The target was a response regulator from Roseobacteraceae.

Target sequence: MTFRILHVDDDVLFCEFVQAIFTEEEGYEVVSRQSADDALASVEDLQPDVIIVDIMMPTTGGLVLVQELRQIPATAQTPVILLSARSGHLEQYDSFREIASVRLTKPIQPDVLRSEVKAIRAKGGTGDRQGP

Starting nanobody binder, numbered sequentially along the chain: QVQLVESGGGLVQAGASLRLSCAASGSSVDSDYGLMGWYRQAPGKQRELVAAIMNIDGFTNYADSVKGRFTISRDRAKNMVYLQMNSLKPEDTAVYYCNFDDISDEDGPLSWGQGTQVTVSS

Predicted structure:
């Protein structure tokens, strides 16, 4: 059984970094998309178990993307990890807690991201790629 | 530096409407990832988010207690942010603060206004 990670980030090098974090992890798969539109077009087919979203992307940012994912039954309940360059003013992100389960600050420590994804999988309890 | 000045507060009866305004000025205020917000603080309580709006894509979010009653909006040309408050309740009584955060600026300070009082009587 494979735990599928959708990572949305316009930074191709960072997408490669996140894929490398999980390359040696048994039972994980990372799928990368570089825009909100590409992610939205993909999610019903992908059925991701967790979504990692960079807030700062061109045209449509990660916060709007998460709001739109909540409108889609396939991803309405899917846990979200938000990535931000900025830790010092996270209280605004805390007020958006229903939008995302976890917020992490770049630069991302591989062990921290790995641990958060594993914690989300463990909380899911009964199966991967669950719907609402 | 971003400077924020709130206005539009006052004393009103429950069920009334008020519109708060926040005039913003400064070099980074129109950044694409400028996040403008309204917070409020009632006596003896912690400051809480009321509403926020992002410059680039119009992202908005609201506290559950104000959804459907309050609307945040922004006029980028005038560097203004508004909070339309309808169906006011005594529980909305607080000092309302405007806030700015350019989330693309890793080290930038969070900017706050001085606040405007809203009092809702029963």
């Amino acid at each position: 059984m494979t735990f599928r990670i959708l990572h949305v980030d316009d930074d191709v090098l960072f997408c490669e970094f996140v894929q490398a974090i999980f390359t040696e992890e048994e039972g994980y798969e990372v799928v990368s998309r570089q825009s909100a539109d590409d992610a939205l077009a993909s999610v019903e087919d992908l059925q991701p178990d967790v979504i990692i979203v960079d807030i700062m992307m061109p045209t449509t940012g990660g916060l709007v993307l998460v709001q739109e994912l909540r409108q889609i039954p396939a991803t309405a309940q899917t846990p979200v990890i938000l990535l931000s360059a900025r830790s010092g003013h996270l209280e605004q992100y805390d007020s958006f807690r229903e939008i995302a389960s976890v917020r992490l600050t770049k630069p991302i420590q591989p062990d921290v991201l790995r641990s958060e994804v594993k914690a989300i999988r463990a909380k899911g309890g009964t199966g991967d790629r669950q719907g609402p | 530096q971003v400077q924020l000045v709130e206005s539009g507060g006052g004393l009103v009866q429950a069920g009334a409407s008020l519109r708060l305004s926040c005039a913003a000025s400064g070099s980074s205020v129109d950044s694409d990832y400028g996040l403008m917000g309204w917070y409020r603080q009632a006596p003896g309580k912690q400051r809480e988010l009321v509403a926020a709006i992002m410059n680039i894509d119009g992202f908005t979010n609201y506290a559950d207690s104000v959804k459907g009653r309050f609307t945040i909006s922004r006029d980028r040309a005038k560097n203004m942010v508004y909070l339309q408050m309808n169906s006011l309740k005594p529980e909305d009584t607080a000092v309302y603060y405007c806030n700015f955060d350019d989330i693309s600026d890793e080290d930038g300070p969070l900017s706050w206004g001085q606040g405007t009082q809203v009092t809702v009587s029963s």

All structures and binding outcomes here were predicted by computer, and none was measured experimentally.

The first step took the starting design as its parent. With A52->Q in CDR2 and S104->F and L110->E in CDR3, the binder was predicted to rank far below it. Binder L110 had rested against target H89, while A52 and S104 made little or no contact. The variant could not be placed reliably, leaving it unclear whether the new charge or the added bulk was responsible.

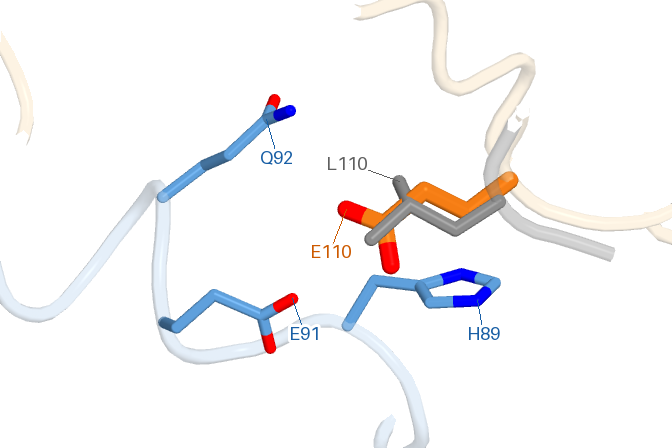
L110->E is laid onto the parent's pose near target H89, E91 and Q92, with the old side chain gray, the new one orange and target residues blue. The close-ups each come from a single predicted structure, whose polar contacts are dashed; only those that persist from model to model count as bonds in the text.

For predicted binding, Y33->H in CDR1 with N99->Q in CDR3 was highly detrimental. Binder Y33 had lain against target M56 and hydrogen-bonded to the M57 backbone, while binder N99 bonded to target Q92. No dependable pose emerged, but the shorter histidine may have lacked tyrosine's reach.

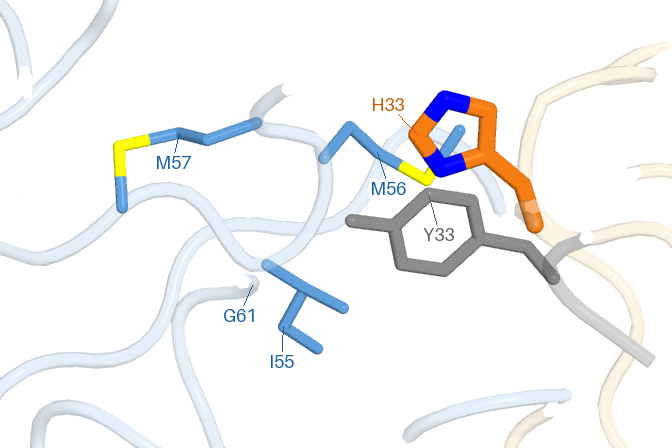
Y33->H is shown near target M56, M57 and G61.

Next came I56->A in CDR2 and I103->T in CDR3, with a large predicted loss of affinity. Binder I56 had only grazed target M57 and T59, and binder I103 had brushed target I55, M56, R86 and Y93. Both replacements removed hydrophobic surface, though such light contacts hardly explained the loss, and the variant's placement was uncertain.

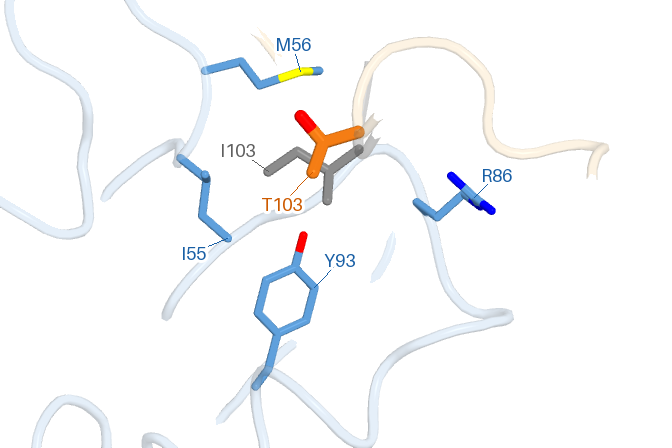
I103->T is laid onto the parent's pose near target I55, M56, R86 and Y93.

In a word, the prediction for Y33->R with the CDR2 replacement N61->D was worse. Charges now stood where binder Y33 had met target M56 and binder N61 had met target F96. Both partners are hydrophobic, but without a trustworthy pose neither replacement could be singled out.

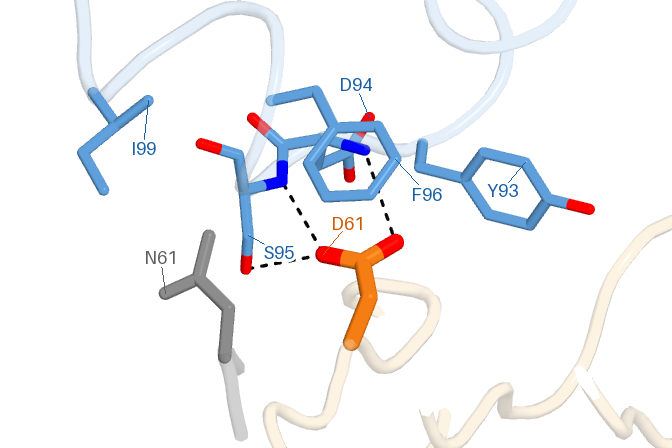
N61->D is shown near target Y93, S95 and F96.

Given N99->Y and E106->Q in CDR3, the binder was expected to bind about as well as the parent. Binder Y99 lost the hydrogen bond to target Q92, suggesting that bond was dispensable. Binder Q106 kept its backbone hydrogen bond to target R86, which needs no side-chain charge. The starting design remained the parent.

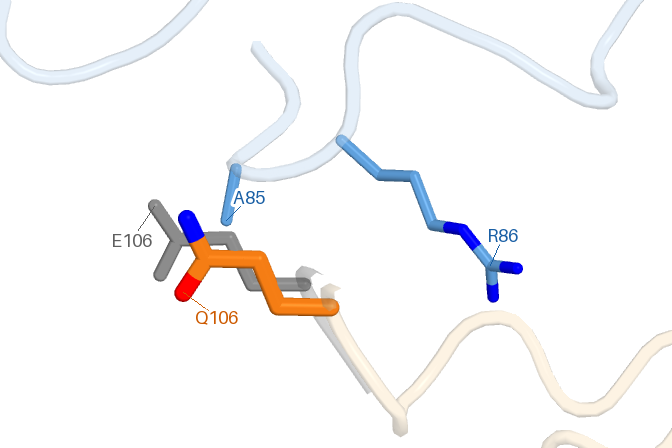
E106->Q is shown beside target A85 and R86.

The binder with I56->Y and N61->D was predicted to outbind the parent. Where isoleucine had scarcely reached the target, binder Y56 lay against target T59 and hydrogen-bonded to the backbone of M57 and G61. Tyrosine suits such a loop, offering a ring to lean on it and a hydroxyl for its exposed backbone. Binder D61 left target F96 for light contacts around Y93, which binder L49 and A52 now also met. N61->D had thus appeared in both a loss and a gain, so its companion mattered. Both replacements were carried forward.

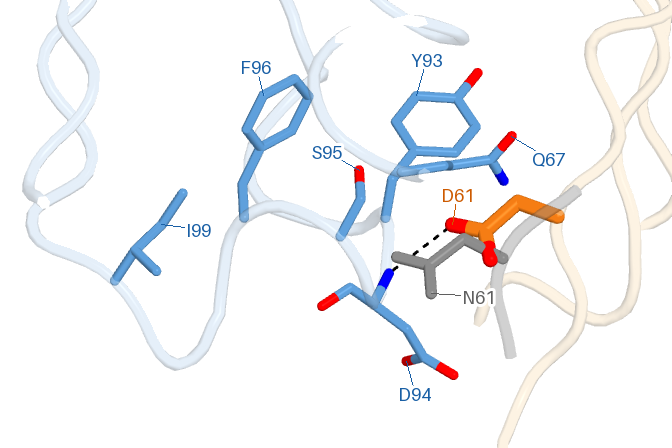
N61->D is shown near target Q67, Y93 and F96.

With E106->K and P109->D in CDR3, the binder likely ranked above this new parent. Binder 106 traded contact with target A85 for a glancing one with R86, while binder 109 lost its faint touch on R86. These contacts did not explain the gain. Both replacements were kept.

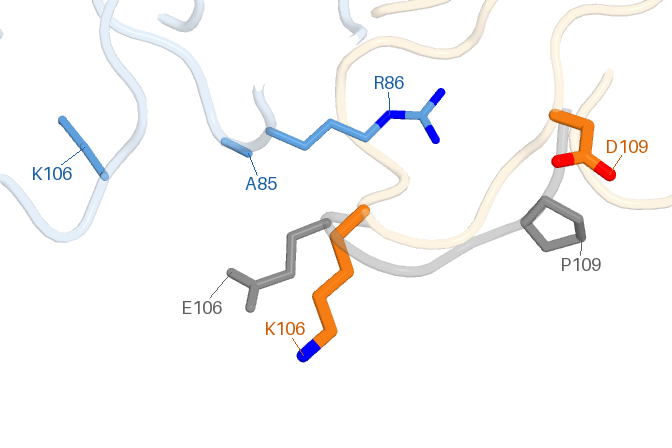
E106->K and P109->D are shown near the target's A85, R86 and K106.

The reversions D61->N and D109->P, together with L110->P, were detrimental to predicted binding. In the current parent, binder D61 lay against target Y93, hydrogen-bonded to it and formed a salt bridge with R97. Neutral asparagine gave these up and returned to target F96, and binder L49 and A52 also lost target Y93. The prolines only skimmed the target. The lost network was a plausible cause, though not an isolated one.

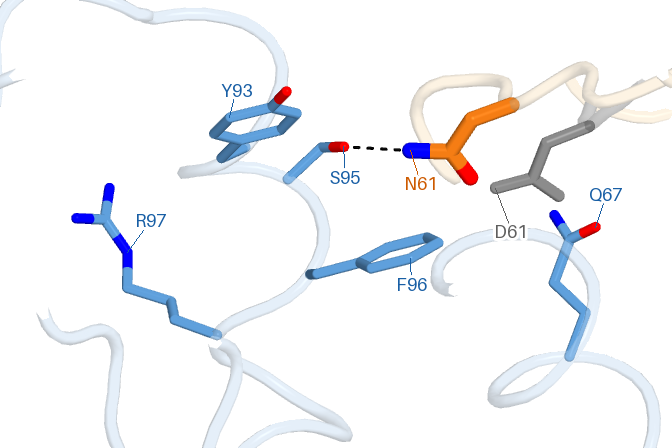
D61->N is shown near target Y93, F96 and R97.

The following step combined A52->I, D101->E and I103->V, and the predicted outcome was a gain of affinity. Binder I52 kept the contact with target Y93, offering the ring a larger hydrophobic side chain. In CDR3, the longer E101 exchanged a salt bridge to target R86 for contact with H89 and a hydrogen bond to the L90 backbone. Binder V103 moved from target I55 to H89 and L90, and the backbones of binder V103 and D105 both bonded to target H89. Binder L35 also reached target L63. The closer grip on the target's H89 loop may have driven the gain, and all three replacements entered the parent.

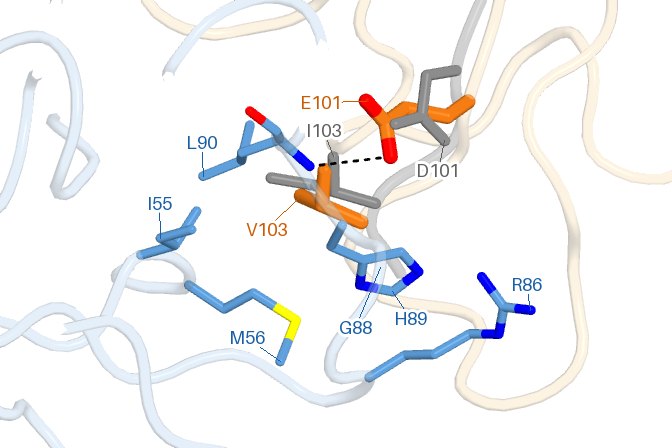
I103->V and D101->E are shown near target I55, R86, H89 and L90.

F59->M in CDR2 with G108->E in CDR3 came out far worse in the prediction. Binder F59 had nestled among target L63, V64, Q67 and Y93, a helical patch well suited to a flat, rigid ring, whereas binder G108 only brushed target R86 and H89. Flexible methionine may have filled the patch poorly, or glutamate may have disturbed CDR3. The pose was too uncertain to tell.

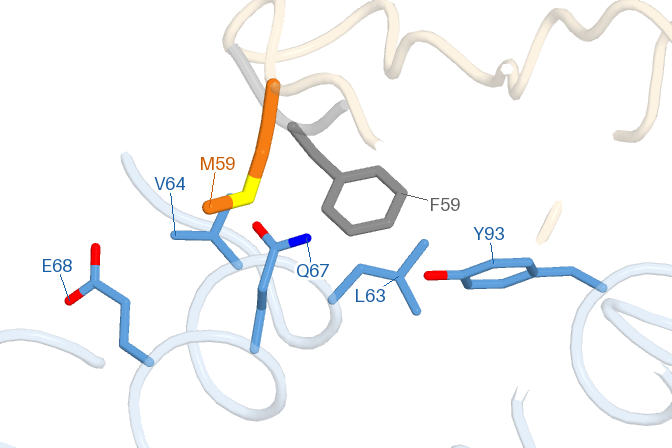
F59->M is laid onto the parent's pose near target L63, V64, Q67 and Y93.

Given Y56->W, S104->G and G108->Q, the binder was expected to bind much more weakly. Lacking a hydroxyl, binder W56 kept the hydrogen bond to target M57 but lost the one to G61, and leaned on M56 instead of T59. Binder G104 and Q108 contributed little contact, and binder V103 and D105 lost their backbone bonds to target H89. Two anchoring regions therefore seemed to suffer at once.

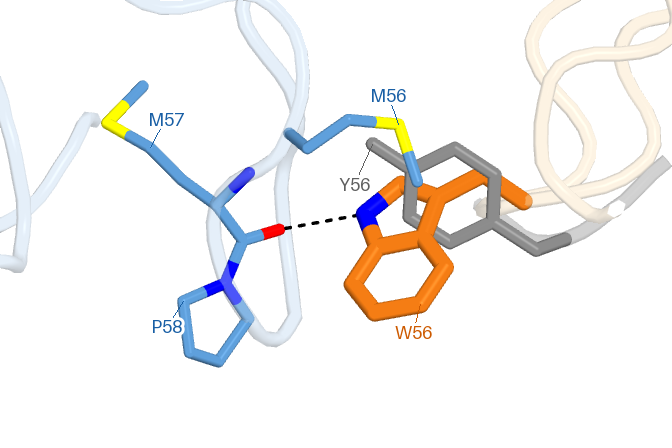
Y56->W is shown near target M56, M57 and P58, with the old binder laid onto the new pose.

The binder with Y33->L, D102->K and L110->I was predicted to underperform the parent by a wide margin. Binder L33 still met target M56, but in CDR3, K102 lost the backbone bond to target H89 and I110 lost contact with target Q92. The pose shifted, pulling binder Y56 off target T59 and breaking binder T60's backbone bond to target Q67. Preserving one local contact had not preserved the wider fit.

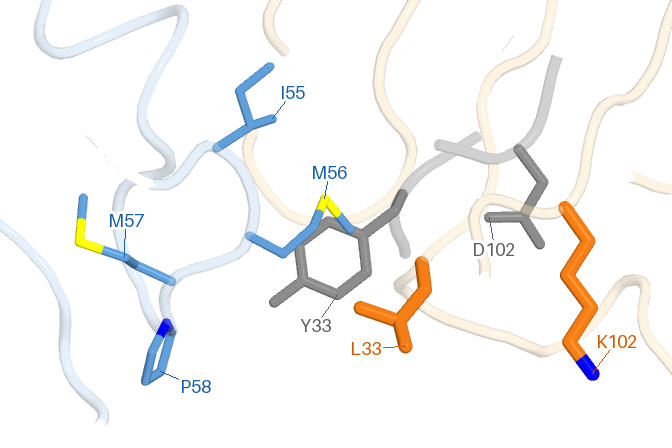
Y33->L and D102->K are shown with target I55, M56, M57 and P58.

With the reversions I52->A and V103->I, the binder likely ranked below the parent. Binder A52 still touched target Y93, and binder I103 kept its backbone bond to target H89 while reaching I55, M56 and L90. However, binder D64 in the framework lost a salt bridge to target R97. Since binder E101 was unchanged, I52, V103 or both appeared useful in their own right.

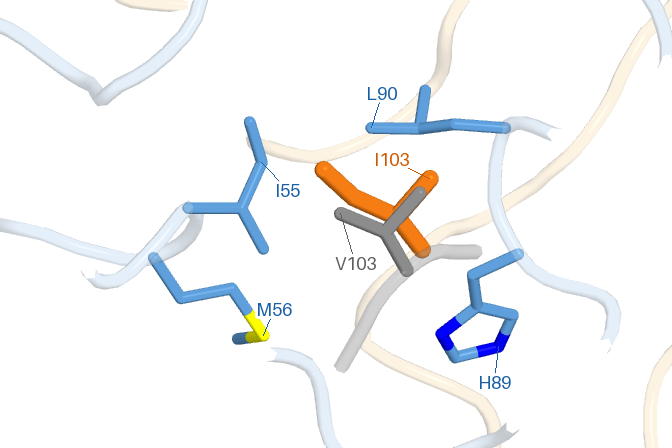
V103->I is shown near target I55, M56, H89 and L90.

For predicted binding, the trio D57->Y, D61->F and K106->Y was strongly detrimental. Binder D57 in CDR2 had hydrogen-bonded to the target G61 backbone and touched V64, binder D61 had engaged target Y93 and R97, and binder K106 had rested on target A85. No reliable pose was found. Bulky rings probably could not stand in for the compact aspartates, and phenylalanine cannot form a salt bridge.

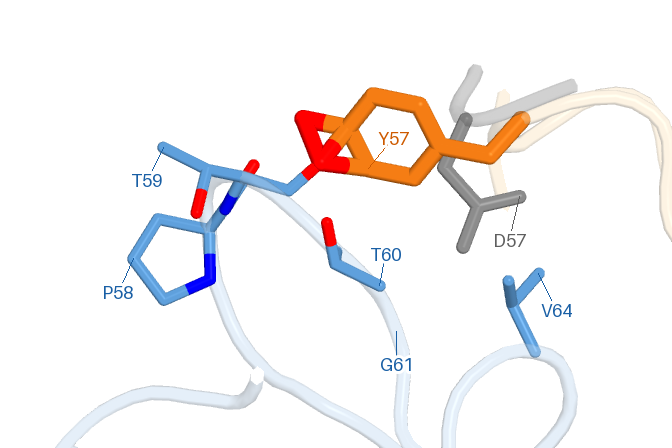
D57->Y is shown near target T59, G61 and V64.

D105->Q and G108->H in CDR3 brought a predicted loss of affinity. Binder H108 gained contact with target R86, but Q105 lost the backbone bond to target H89. Binder V103 lost its bond to that histidine too, and binder E101 lost its bond to target L90. New contacts from binder L35 and Y39 apparently did not compensate for loosening CDR3.

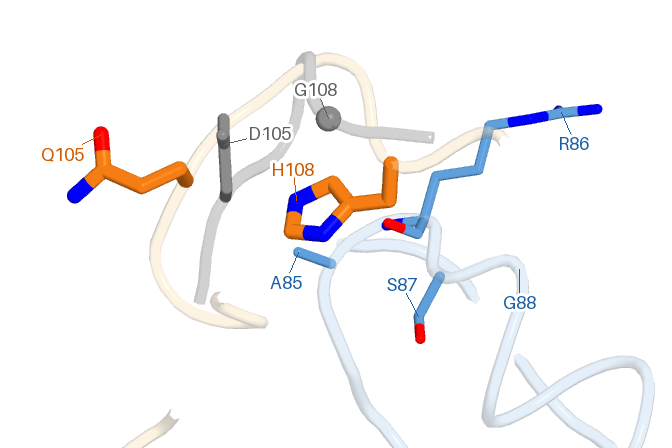
G108->H and D105->Q are shown near target A85, R86, S87 and G88.

The predicted verdict on V103->P with K106->R was far worse. Binder P103 still touched target H89 but lost the backbone bond to it, as well as contact with L90. Proline has no backbone NH and restricts loop shape, either of which could have mattered. Binder R106 left target A85, and the pose shifted, separating binder L35, L49 and Y56 from their target partners.

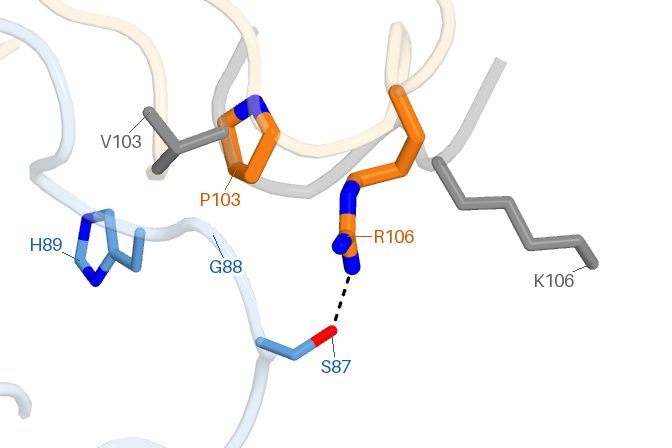
V103->P is shown near target S87, G88 and H89, with the old binder laid onto the new pose.

The best design was therefore the one from the ninth step, predicted to bind far better than the start, with a confidently modelled interface. It carried A52->I, I56->Y, N61->D, D101->E, I103->V, E106->K and P109->D.

Final sequence: QVQLVESGGGLVQAGASLRLSCAASGSSVDSDYGLMGWYRQAPGKQRELVAIIMNYDGFTDYADSVKGRFTISRDRAKNMVYLQMNSLKPEDTAVYYCNFEDVSDKDGDLSWGQGTQVTVSS

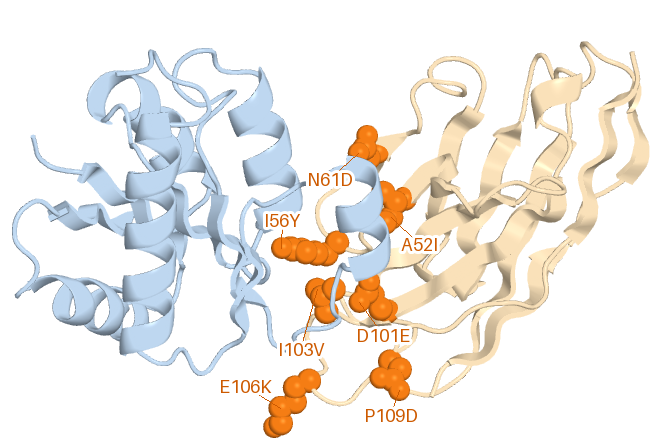
The whole final complex is shown with the target pale blue, the binder pale orange and side chains differing from the start as orange spheres.

Overall, the predictions favored a binder that held three parts of this target. Along the target's M56 to G61 loop, they favored tyrosines at binder 33 and 56 and aspartate at 57, with the last two bonding to exposed backbone. On the helices bearing target L63, V64 and Y93, they favored hydrophobic side chains at binder L35, L49, I52 and F59, with acidic binder D61 and D64 pairing with target R97. Around target H89 and L90, they favored glutamate at binder 101, a compact valine at 103 and backbone hydrogen bonds from 102, 103 and 105. Binder D109 added a salt bridge to target R86 in the final model, and binder L110 rested on target Q92.

The predictions disfavored variants that replaced binder Y33, Y56 or F59, removed the acids at 57 or 61, put proline at 103 or gave G108 a side chain. Because replacements always came in groups, these preferences were inferences about combinations rather than verdicts on single residues.